Side-chain replacements in a minibinder for ribosomal protein uL10

The target is large ribosomal subunit protein uL10 from Streptococcus pneumoniae.

Target sequence: SEAIIAKKAELVDVVAEKMKAAASIVVVDARGLTVEQDTVLRRELRGSEVEYKVIKNSILRRAAEKAGLEDLASVFVGPSAVAFSNEDVIAPAKILNDFSKNAEALEIKGGAIEGAVASKEEILALATLPNREGLLSMLLSVLQAPVRNVALAVKAVAESKEDAA

Starting binder: SPVDAFDAESKRDIQNAKTTLRLIDIVVRRHPEDPELDQMKLDLVASLRKRLAAIEKLNKALIKILKAMEKARKAEEENN

Structure prediction before any mutation:
Amino acid sequence: SEAIIAKKAELVDVVAEKMKAAASIVVVDARGLTVEQDTVLRRELRGSEVEYKVIKNSILRRAAEKAGLEDLASVFVGPSAVAFSNEDVIAPAKILNDFSKNAEALEIKGGAIEGAVASKEEILALATLPNREGLLSMLLSVLQAPVRNVALAVKAVAESKEDAA
Amino acid sequence: SPVDAFDAESKRDIQNAKTTLRLIDIVVRRHPEDPELDQMKLDLVASLRKRLAAIEKLNKALIKILKAMEKARKAEEENN
């Protein structure tokens, strides 16, 4: 009992250090992947120096807390596999997202980017960032929805004043 | 309410824009390619963050006005 508790605490510390060192972390549910699919995925991740491990949620929750990522705990529902990348911030997200397009069993649940908890949507946004030319195009359009919302709000205020008049 | 739904959507679009700018900043810094183009992108990110902050402030003020108008309209309807 004490030996088991000590082993779990040691593993929590190891995982917490991996979380602190990682440029990005992506958490997935990999249930239902065939052995062939899992083998291909692990090879692709290893080729980009992404560490990929199935870790018990109880370990992950405690490690995330120690790593200053306690808000990540909400994604540790159901079996979890975790991808860690120390150098390439994009690789875990991109590889896992691209793989999930042909393997519906693989589901991205969330992660962390540069030490900050990231939602599933933020991980997907990272995974789908375009190349150099596309990044410039994306920057040029980034304010489009916010500006449109202001325009709609201005119109709504004007219409409300006309009705009150 | 329609104003509350718009408020939620507007906040989401602001947050999405903030996230996009943060991610591009991270990617450009972590994966440098052309120093001059990289710096131009980082300068553009900084400029767009300032503009987004101004847009967010304006959006909040307009939504506050819309919520006040909605409250006044509902109070007037109840007194009919």
């Amino acid at each position: 009992s004490e030996a088991i508790i000590a082993k779990k605490a040691e593993l929590v510390d190891v995982v917490a250090e991996k979380m602190k060192a990682a440029a990005s972390i992506v958490v997935v549910d990999a249930r239902g992947l065939t052995v062939e699919q899992d083998t291909v995925l692990r090879r692709e991740l290893r080729g980009s120096e992404v560490e990929y491990k199935v870790i018990k949620n109880s370990i992950l929750r405690r490690a995330a807390e120690k790593a200053g990522l306690e808000d990540l705990a909400s994604v540790f529902v159901g079996p979890s596999a975790v991808a860690f990348s120390n150098e390439d911030v994009i690789a875990p997200a991109k590889i896992l997202n691209d793989f999930s397009k042909n393997a519906e069993a693989l589901e991205i649940k969330g992660g962390a980017i540069e030490g900050a908890v990231a939602s599933k949507e933020e991980i997907l946004a990272l995974a789908t960032l375009p190349n150099r030319e596309g990044l410039l195009s994306m920057l040029l359009s980034v304010l489009q929805a916010p500006v449109r919302n202001v325009a709609l709000a201005v119109k709504a205020v004007a219409e409300s004043k006309e009705d009150a008049a | 309410s329609p104003v509350d739904a718009f408020d939620a959507e507007s906040k989401r679009d602001i947050q999405n824009a903030k996230t996009t700018l943060r991610l591009i900043d991270i990617v450009v810094r972590r994966h440098p390619e052309d120093p001059e183009l990289d710096q131009m992108k980082l300068d553009l990110v900084a400029s767009l963050r300032k503009r987004l902050a101004a847009i967010e402030k304006l959006n909040k003020a307009l939504i506050k006005i819309l919520k006040a108008m909605e409250k006044a309209r509902k109070a007037e309807e109840e007194n009919n």

Every structure here is computed, and every binding outcome is inferred from those models rather than measured.

1. Is the binder weaker or stronger with M69H? Neither, by prediction. On the binder's second helix, histidine rests against the target's Ser160 just as methionine does, so this contact does not seem to require methionine. The starting binder remains the working design.

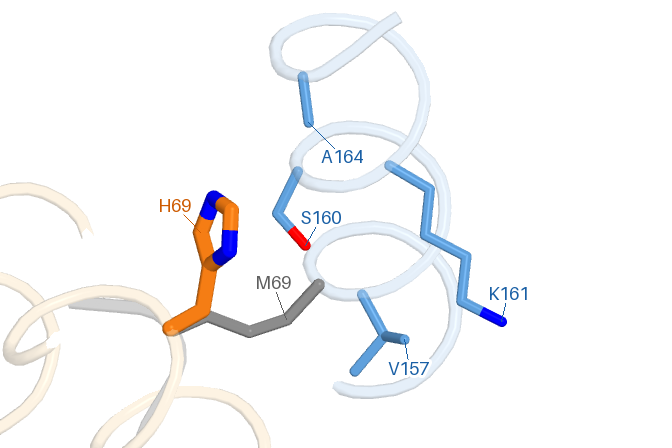
M69H near target Ser160 and Lys161, with the old side chain gray, the new one orange and target residues blue. These views use one predicted model apiece and draw its polar contacts as dashes; only those that persist from model to model count as bonds in the text.

2. Is L23V+E33Y+L62F worth making? Probably not; binding is predicted to fall sharply. Val23, on the binder's first helix, trades target Ile113 for Leu129. In the binder's loop, Tyr33 still touches target Arg132 but cannot form glutamate's salt bridge, while Phe62 on the second helix keeps target Val154 and loses Ala153. Any of these could contribute, and the mutant is dropped.

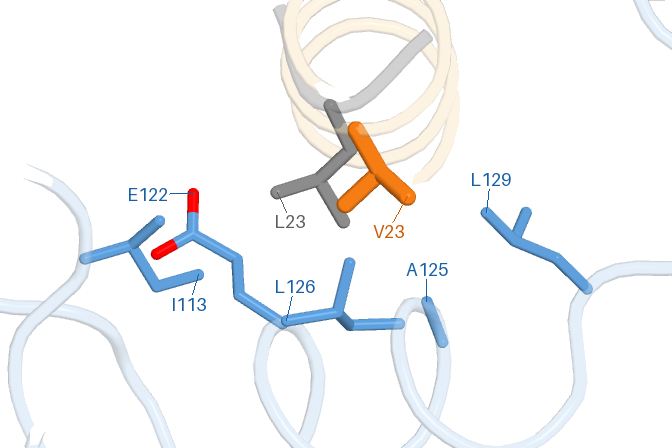
L23V among target Ile113, Ala125, Leu126 and Leu129.

3. What is the net effect of F6L+L48N+R51K? A slight gain in predicted binding. On the binder's second helix, Asn48 keeps leucine's contacts with target Val142 and Leu143 and hydrogen bonds to the backbone of Leu139. Binder Lys51 stays against target Leu143, and Leu6 on the first helix loses target Asn149. The new bond may help, though its effect is not isolated. All three replacements enter the working design.

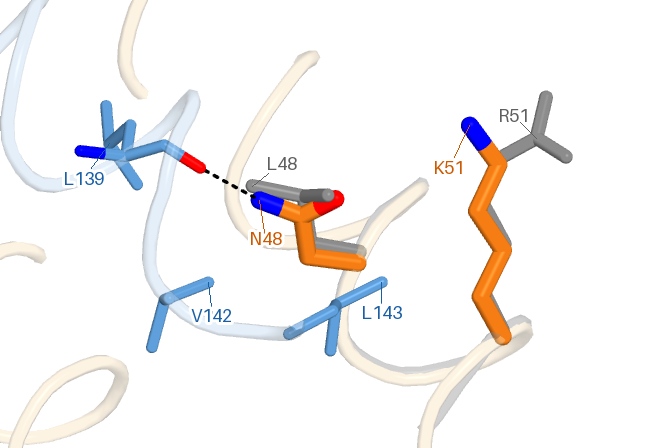
L48N and R51K beside target Leu139, Val142 and Leu143.

4. Is the effect of L37F+L44R+N59M on affinity positive, negative or null? Null, in the model. Binder Met59 settles against target Asn149, Val150 and Ala153, which asparagine only grazes. Earlier in the same helix, Arg44 keeps leucine's contact with target Leu139, and Phe37 hardly reaches the target. The added packing brings no evident benefit, and none of the three is kept.

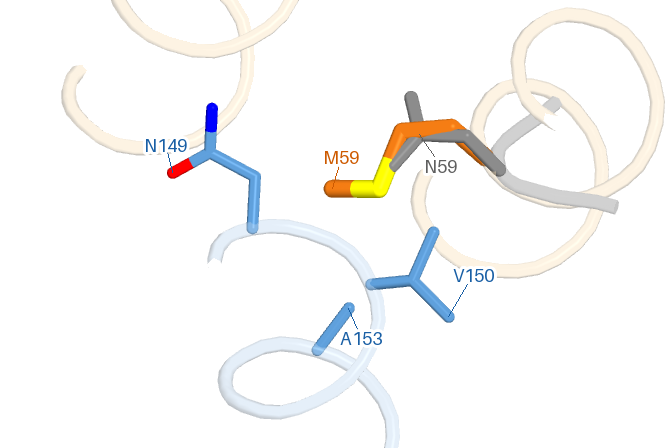
N59M beside target Asn149, Val150 and Ala153.

5. Does N59M+M69Q leave affinity intact? Yes, predicted affinity is about the same. Binder Met59 again lies across target Asn149, Val150 and Ala153. Glutamine at binder position 69 exchanges methionine's packing against target Ser160 and Lys161 for a hydrogen bond to the serine, perhaps an even trade. The working design stands.

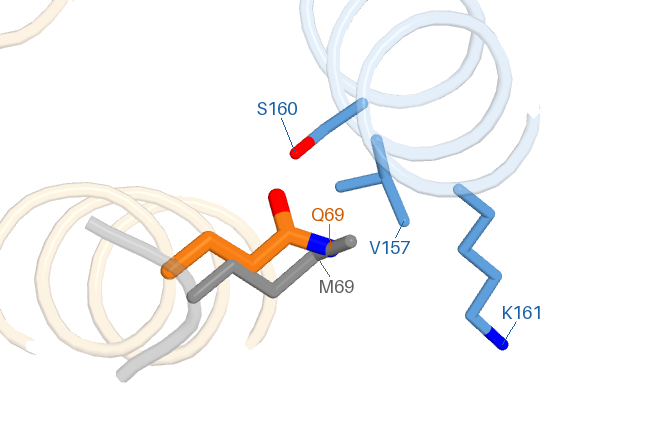
M69Q near target Val157, Ser160 and Lys161.

6. Does K41T make the binder weaker or stronger? Slightly stronger, by prediction. Both side chains touch target Leu139 from the second helix, but in the mutant the binder's Ile24 gains target Leu135, and its His31 gains hydrogen bonds to target Val89 and Arg132. Removing a positive charge from a greasy patch near that arginine may let the loop settle. Thr41 is carried forward.

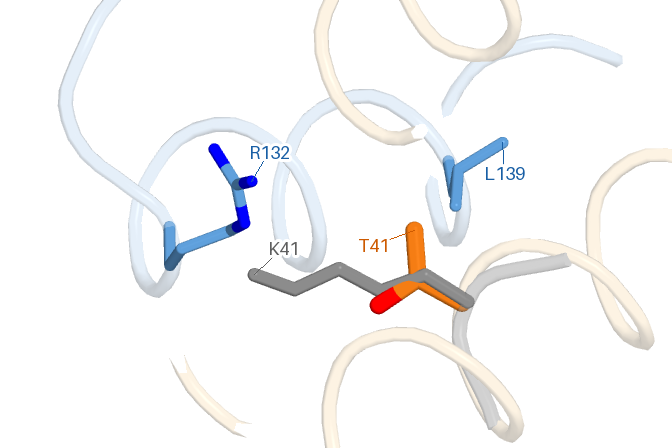
K41T near target Arg132 and Leu139.

7. Would N48D+M69E be worthwhile? Not for binding; little change is expected. Binder Asp48 still touches target Val142 and Leu143 but, lacking asparagine's donor group, loses the bond to the Leu139 backbone. Binder Glu69 hydrogen bonds to target Ser160 in place of methionine's packing. The backbone bond appears dispensable, unless the two changes offset each other. Neither is kept.

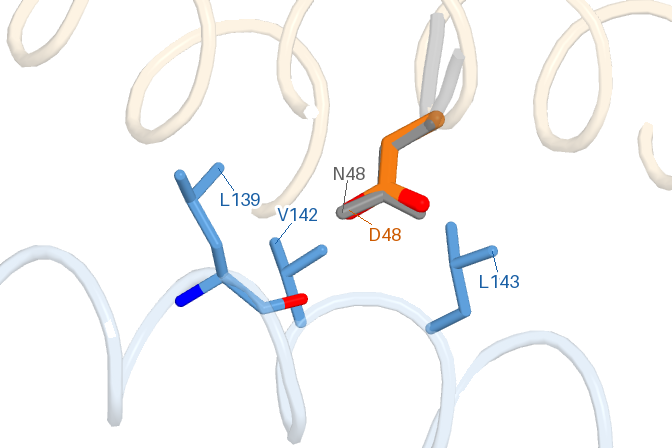
N48D beside target Leu139, Val142 and Leu143.

8. What does V45I do to binding overall? No net effect is predicted. Valine on the binder's second helix already touches target Leu139, and isoleucine's extra carbon finds no new partner, which may be why it adds nothing. The working design keeps Val45.

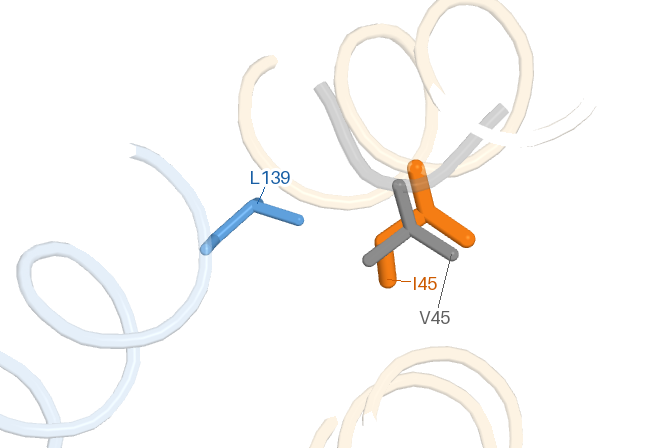
V45I against target Leu139.

9. Is L6N+I55M+L62W positive, negative or null for affinity? Negative, the model says. Polar Asn6 on the binder gives up leucine's hold on target Leu152 and Ala153. Binder Met55 moves from target Leu143 and Pro146 to Val147, and the bulky tryptophan at 62 exchanges target Ala153 for Val157. Disturbed hydrophobic packing along the target helix is a likely cause, though the blame cannot be divided. The mutant is set aside.

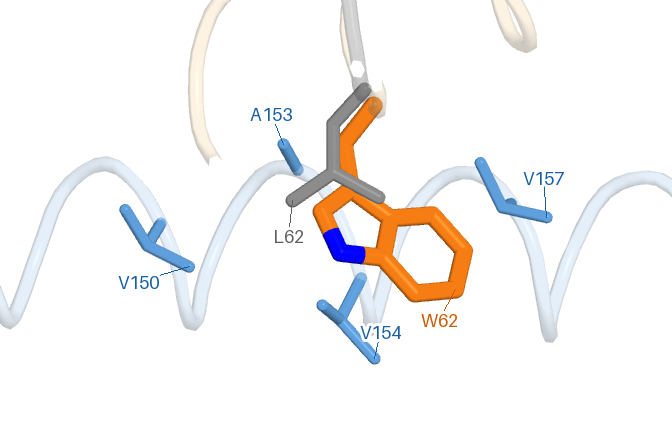
L62W near target Ala153, Val154 and Val157.

10. Does affinity survive H31Q+A54G+M69E? Yes, it is predicted to hold. In the binder's loop, Gln31 loses histidine's contacts with target Val89 and Ile90, but hydrogen bonds to Asp88 and keeps its backbone bond to Arg132, which may compensate. Binder position 54 has no lasting target contact either way, and Glu69 again bonds to target Ser160. Nothing is carried forward.

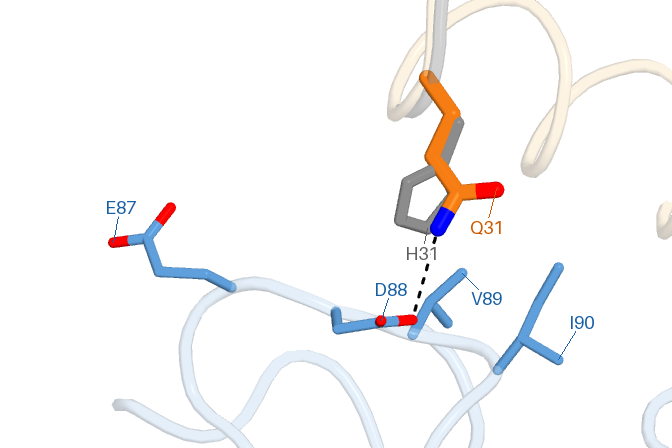
H31Q beside target Asp88, Val89 and Ile90.

11. Weaker or stronger with E33G? Neither, as computed. Glycine strips the binder's loop of a salt bridge and most of this position's contact with target Arg132. That bridge therefore seems to contribute little, and its loss alone is unlikely to explain mutant 2. The working design retains Glu33.

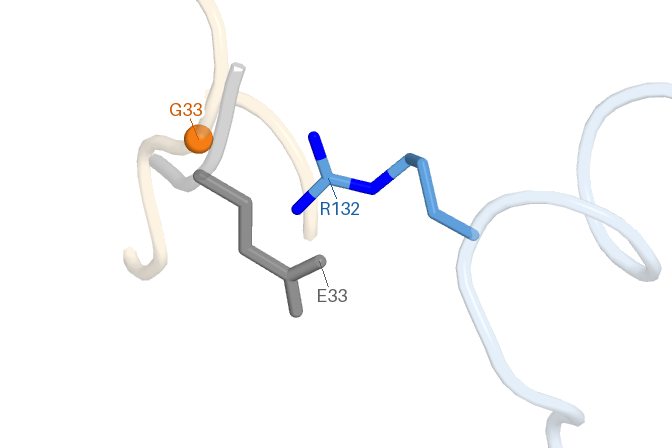
E33G next to target Arg132.

12. Is there anything to gain from N59I? Not in binding, where no change is expected. Isoleucine on the binder presses against target Asn149 and Val150, which asparagine only brushes. Farther along, however, binder Leu62 and Leu66 lose target Val154 and Ala153 respectively, so packing may simply be redistributed. The replacement is not adopted.

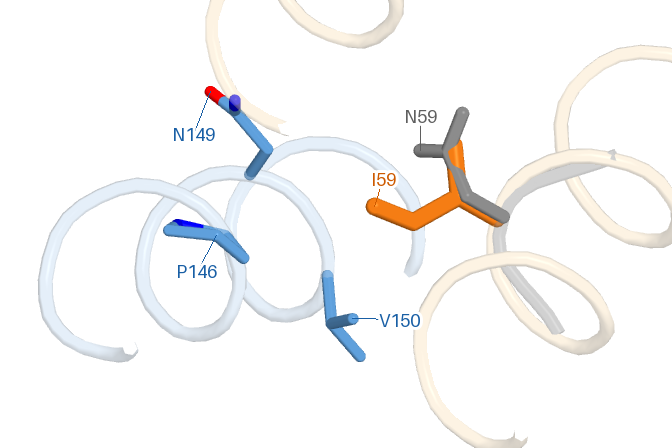
N59I near target Pro146, Asn149 and Val150.

13. What is the net result of P32W+L58E+L62M? A loss of predicted binding. Binder Glu58 puts a charge where leucine meets target Val150, plausibly a poor match for a nonpolar surface. Binder Met62 keeps leucine's partners and adds target Val157, while the loop's Trp32, like proline, scarcely meets target Arg132. No single cause is isolated, and the working design is unchanged.

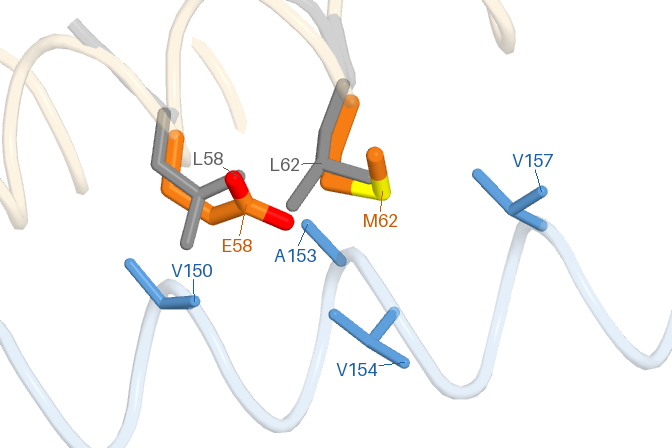
L62M and L58E along target Val150, Ala153, Val154 and Val157.

14. Positive, negative or null: what is the effect of L37F+N48L+A75E? Null, by prediction. Binder Phe37 now lies against target Arg132 and Leu136, while position 75 makes no stable contact. Binder Leu48 replaces the hydrogen bond to target Leu139 with packing, again suggesting that the bond is optional. The mutant is not kept.

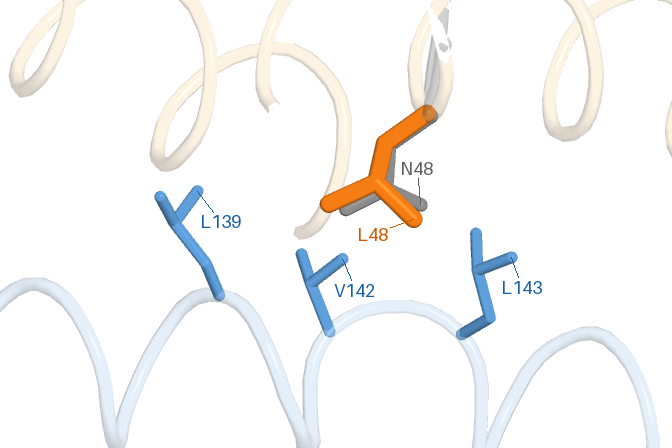
N48L beside target Leu139, Val142 and Leu143.

15. Does L37F+N59M+M69Q leave affinity where it is? No, predicted affinity rises slightly. Where the old side chains make only glancing contact, binder Phe37 covers target Arg132 and Leu136, and Met59 covers target Asn149, Val150 and Ala153. Binder Gln69 both touches and hydrogen bonds to target Ser160. Each replacement also appears in earlier neutral mutants, so small effects may be adding up, though the contacts do not settle this. All three join the working design.

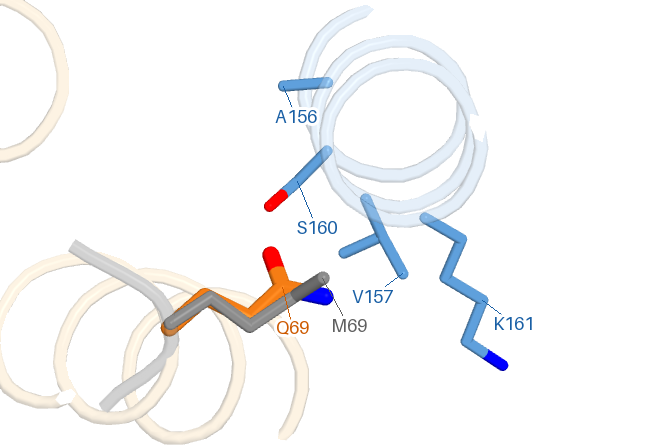
M69Q beside target Val157, Ser160 and Lys161.

16. Is E9N+A17L+T20W worth making? Probably not; a large fall in binding is predicted. On the binder's first helix, Trp20 leaves threonine's partner, target Val142, for Ala125, Leu129 and Met138. Binder Leu17 moves onto target Val142 and Pro146, while position 9 stays marginal. The binder's Leu21 and Asn48 both lose target Val142, suggesting that the added bulk wedges the surfaces apart. The mutant is discarded.

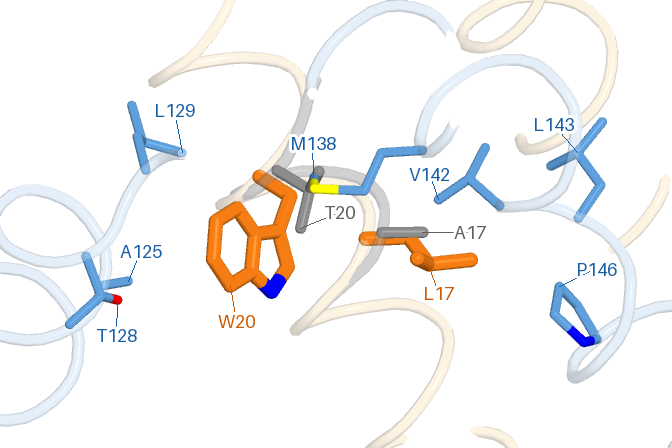
T20W and A17L among target Ala125, Leu129, Met138, Val142 and Pro146.

17. Where does S10Q+P32Q+E33W leave binding on balance? At a large predicted loss. Binder Gln10 keeps serine's contact with target Asn149, and Gln32 has no steady partner. Binder Trp33 lies on target Arg132 and Leu135 without the salt bridge. Since glycine is tolerated here and both aromatic replacements occur in badly weakened models, bulk is a suspect, although neither is tested alone. The working design stays.

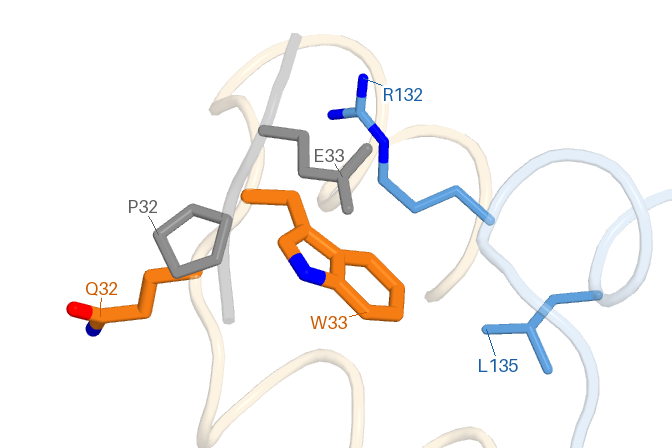
E33W and P32Q near target Arg132 and Leu135.

18. Is the effect of T41L+L44R positive, negative or null? Slightly positive for predicted affinity. Binder Thr41 by now only skims target Leu139, whereas leucine reaches Leu135, Leu136 and Leu139. Binder Arg44 firms up a faint contact with target Leu136. Filling this leucine patch from position 41 is an attractive explanation, but the arginine may share the credit. Both are kept.

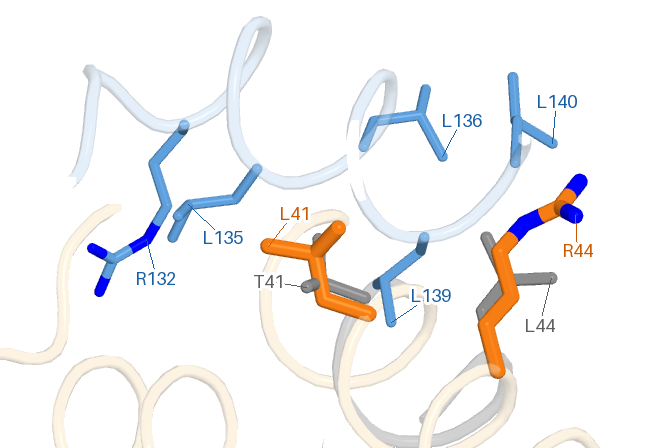
T41L and L44R against target Leu135, Leu136 and Leu139.

The best design overall is mutant 18, which carries F6L+L37F+K41L+L44R+L48N+R51K+N59M+M69Q and is predicted to bind far better than the starting binder.

Final sequence: SPVDALDAESKRDIQNAKTTLRLIDIVVRRHPEDPEFDQMLLDRVASNRKKLAAIEKLMKALIKILKAQEKARKAEEENN

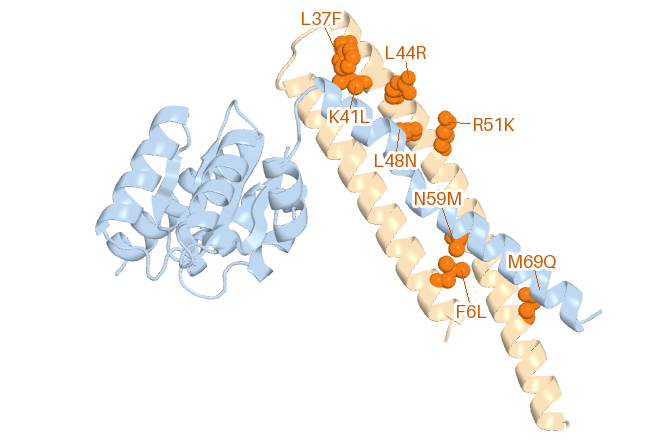
The final complex, with the target pale blue, the binder pale orange and side chains that differ from the start as orange spheres.

What, then, does this target want? The predictions favor a long, mostly hydrophobic binder face. On the first helix, Leu6, Thr20, Leu21, Leu23, Ile24 and Val27 meet nonpolar target residues including Ile90, Leu126, Leu139, Val142 and Leu152. On the second, Leu52, Ile55, Leu58, Met59, Leu62 and Leu66 follow the target helix from Leu143 to Val157. Near the target's Leu135, Leu136 and Leu139, the models prefer an uncharged residue at binder position 41, with leucine in the best design, accompanied by Phe37 and Arg44.

Polar contacts border this face, including binder Asp13 with target Asn149 and binder Arg30 with target Glu114, though neither is varied here. Binder positions 48 and 69 accept both polar and nonpolar side chains.

With the caution that every losing mutant carries several replacements, the predictions favor avoiding added bulk at binder positions 17 and 20, aromatic rings at 33 and 62, and polar or charged substitutes for the leucines at 6 and 58.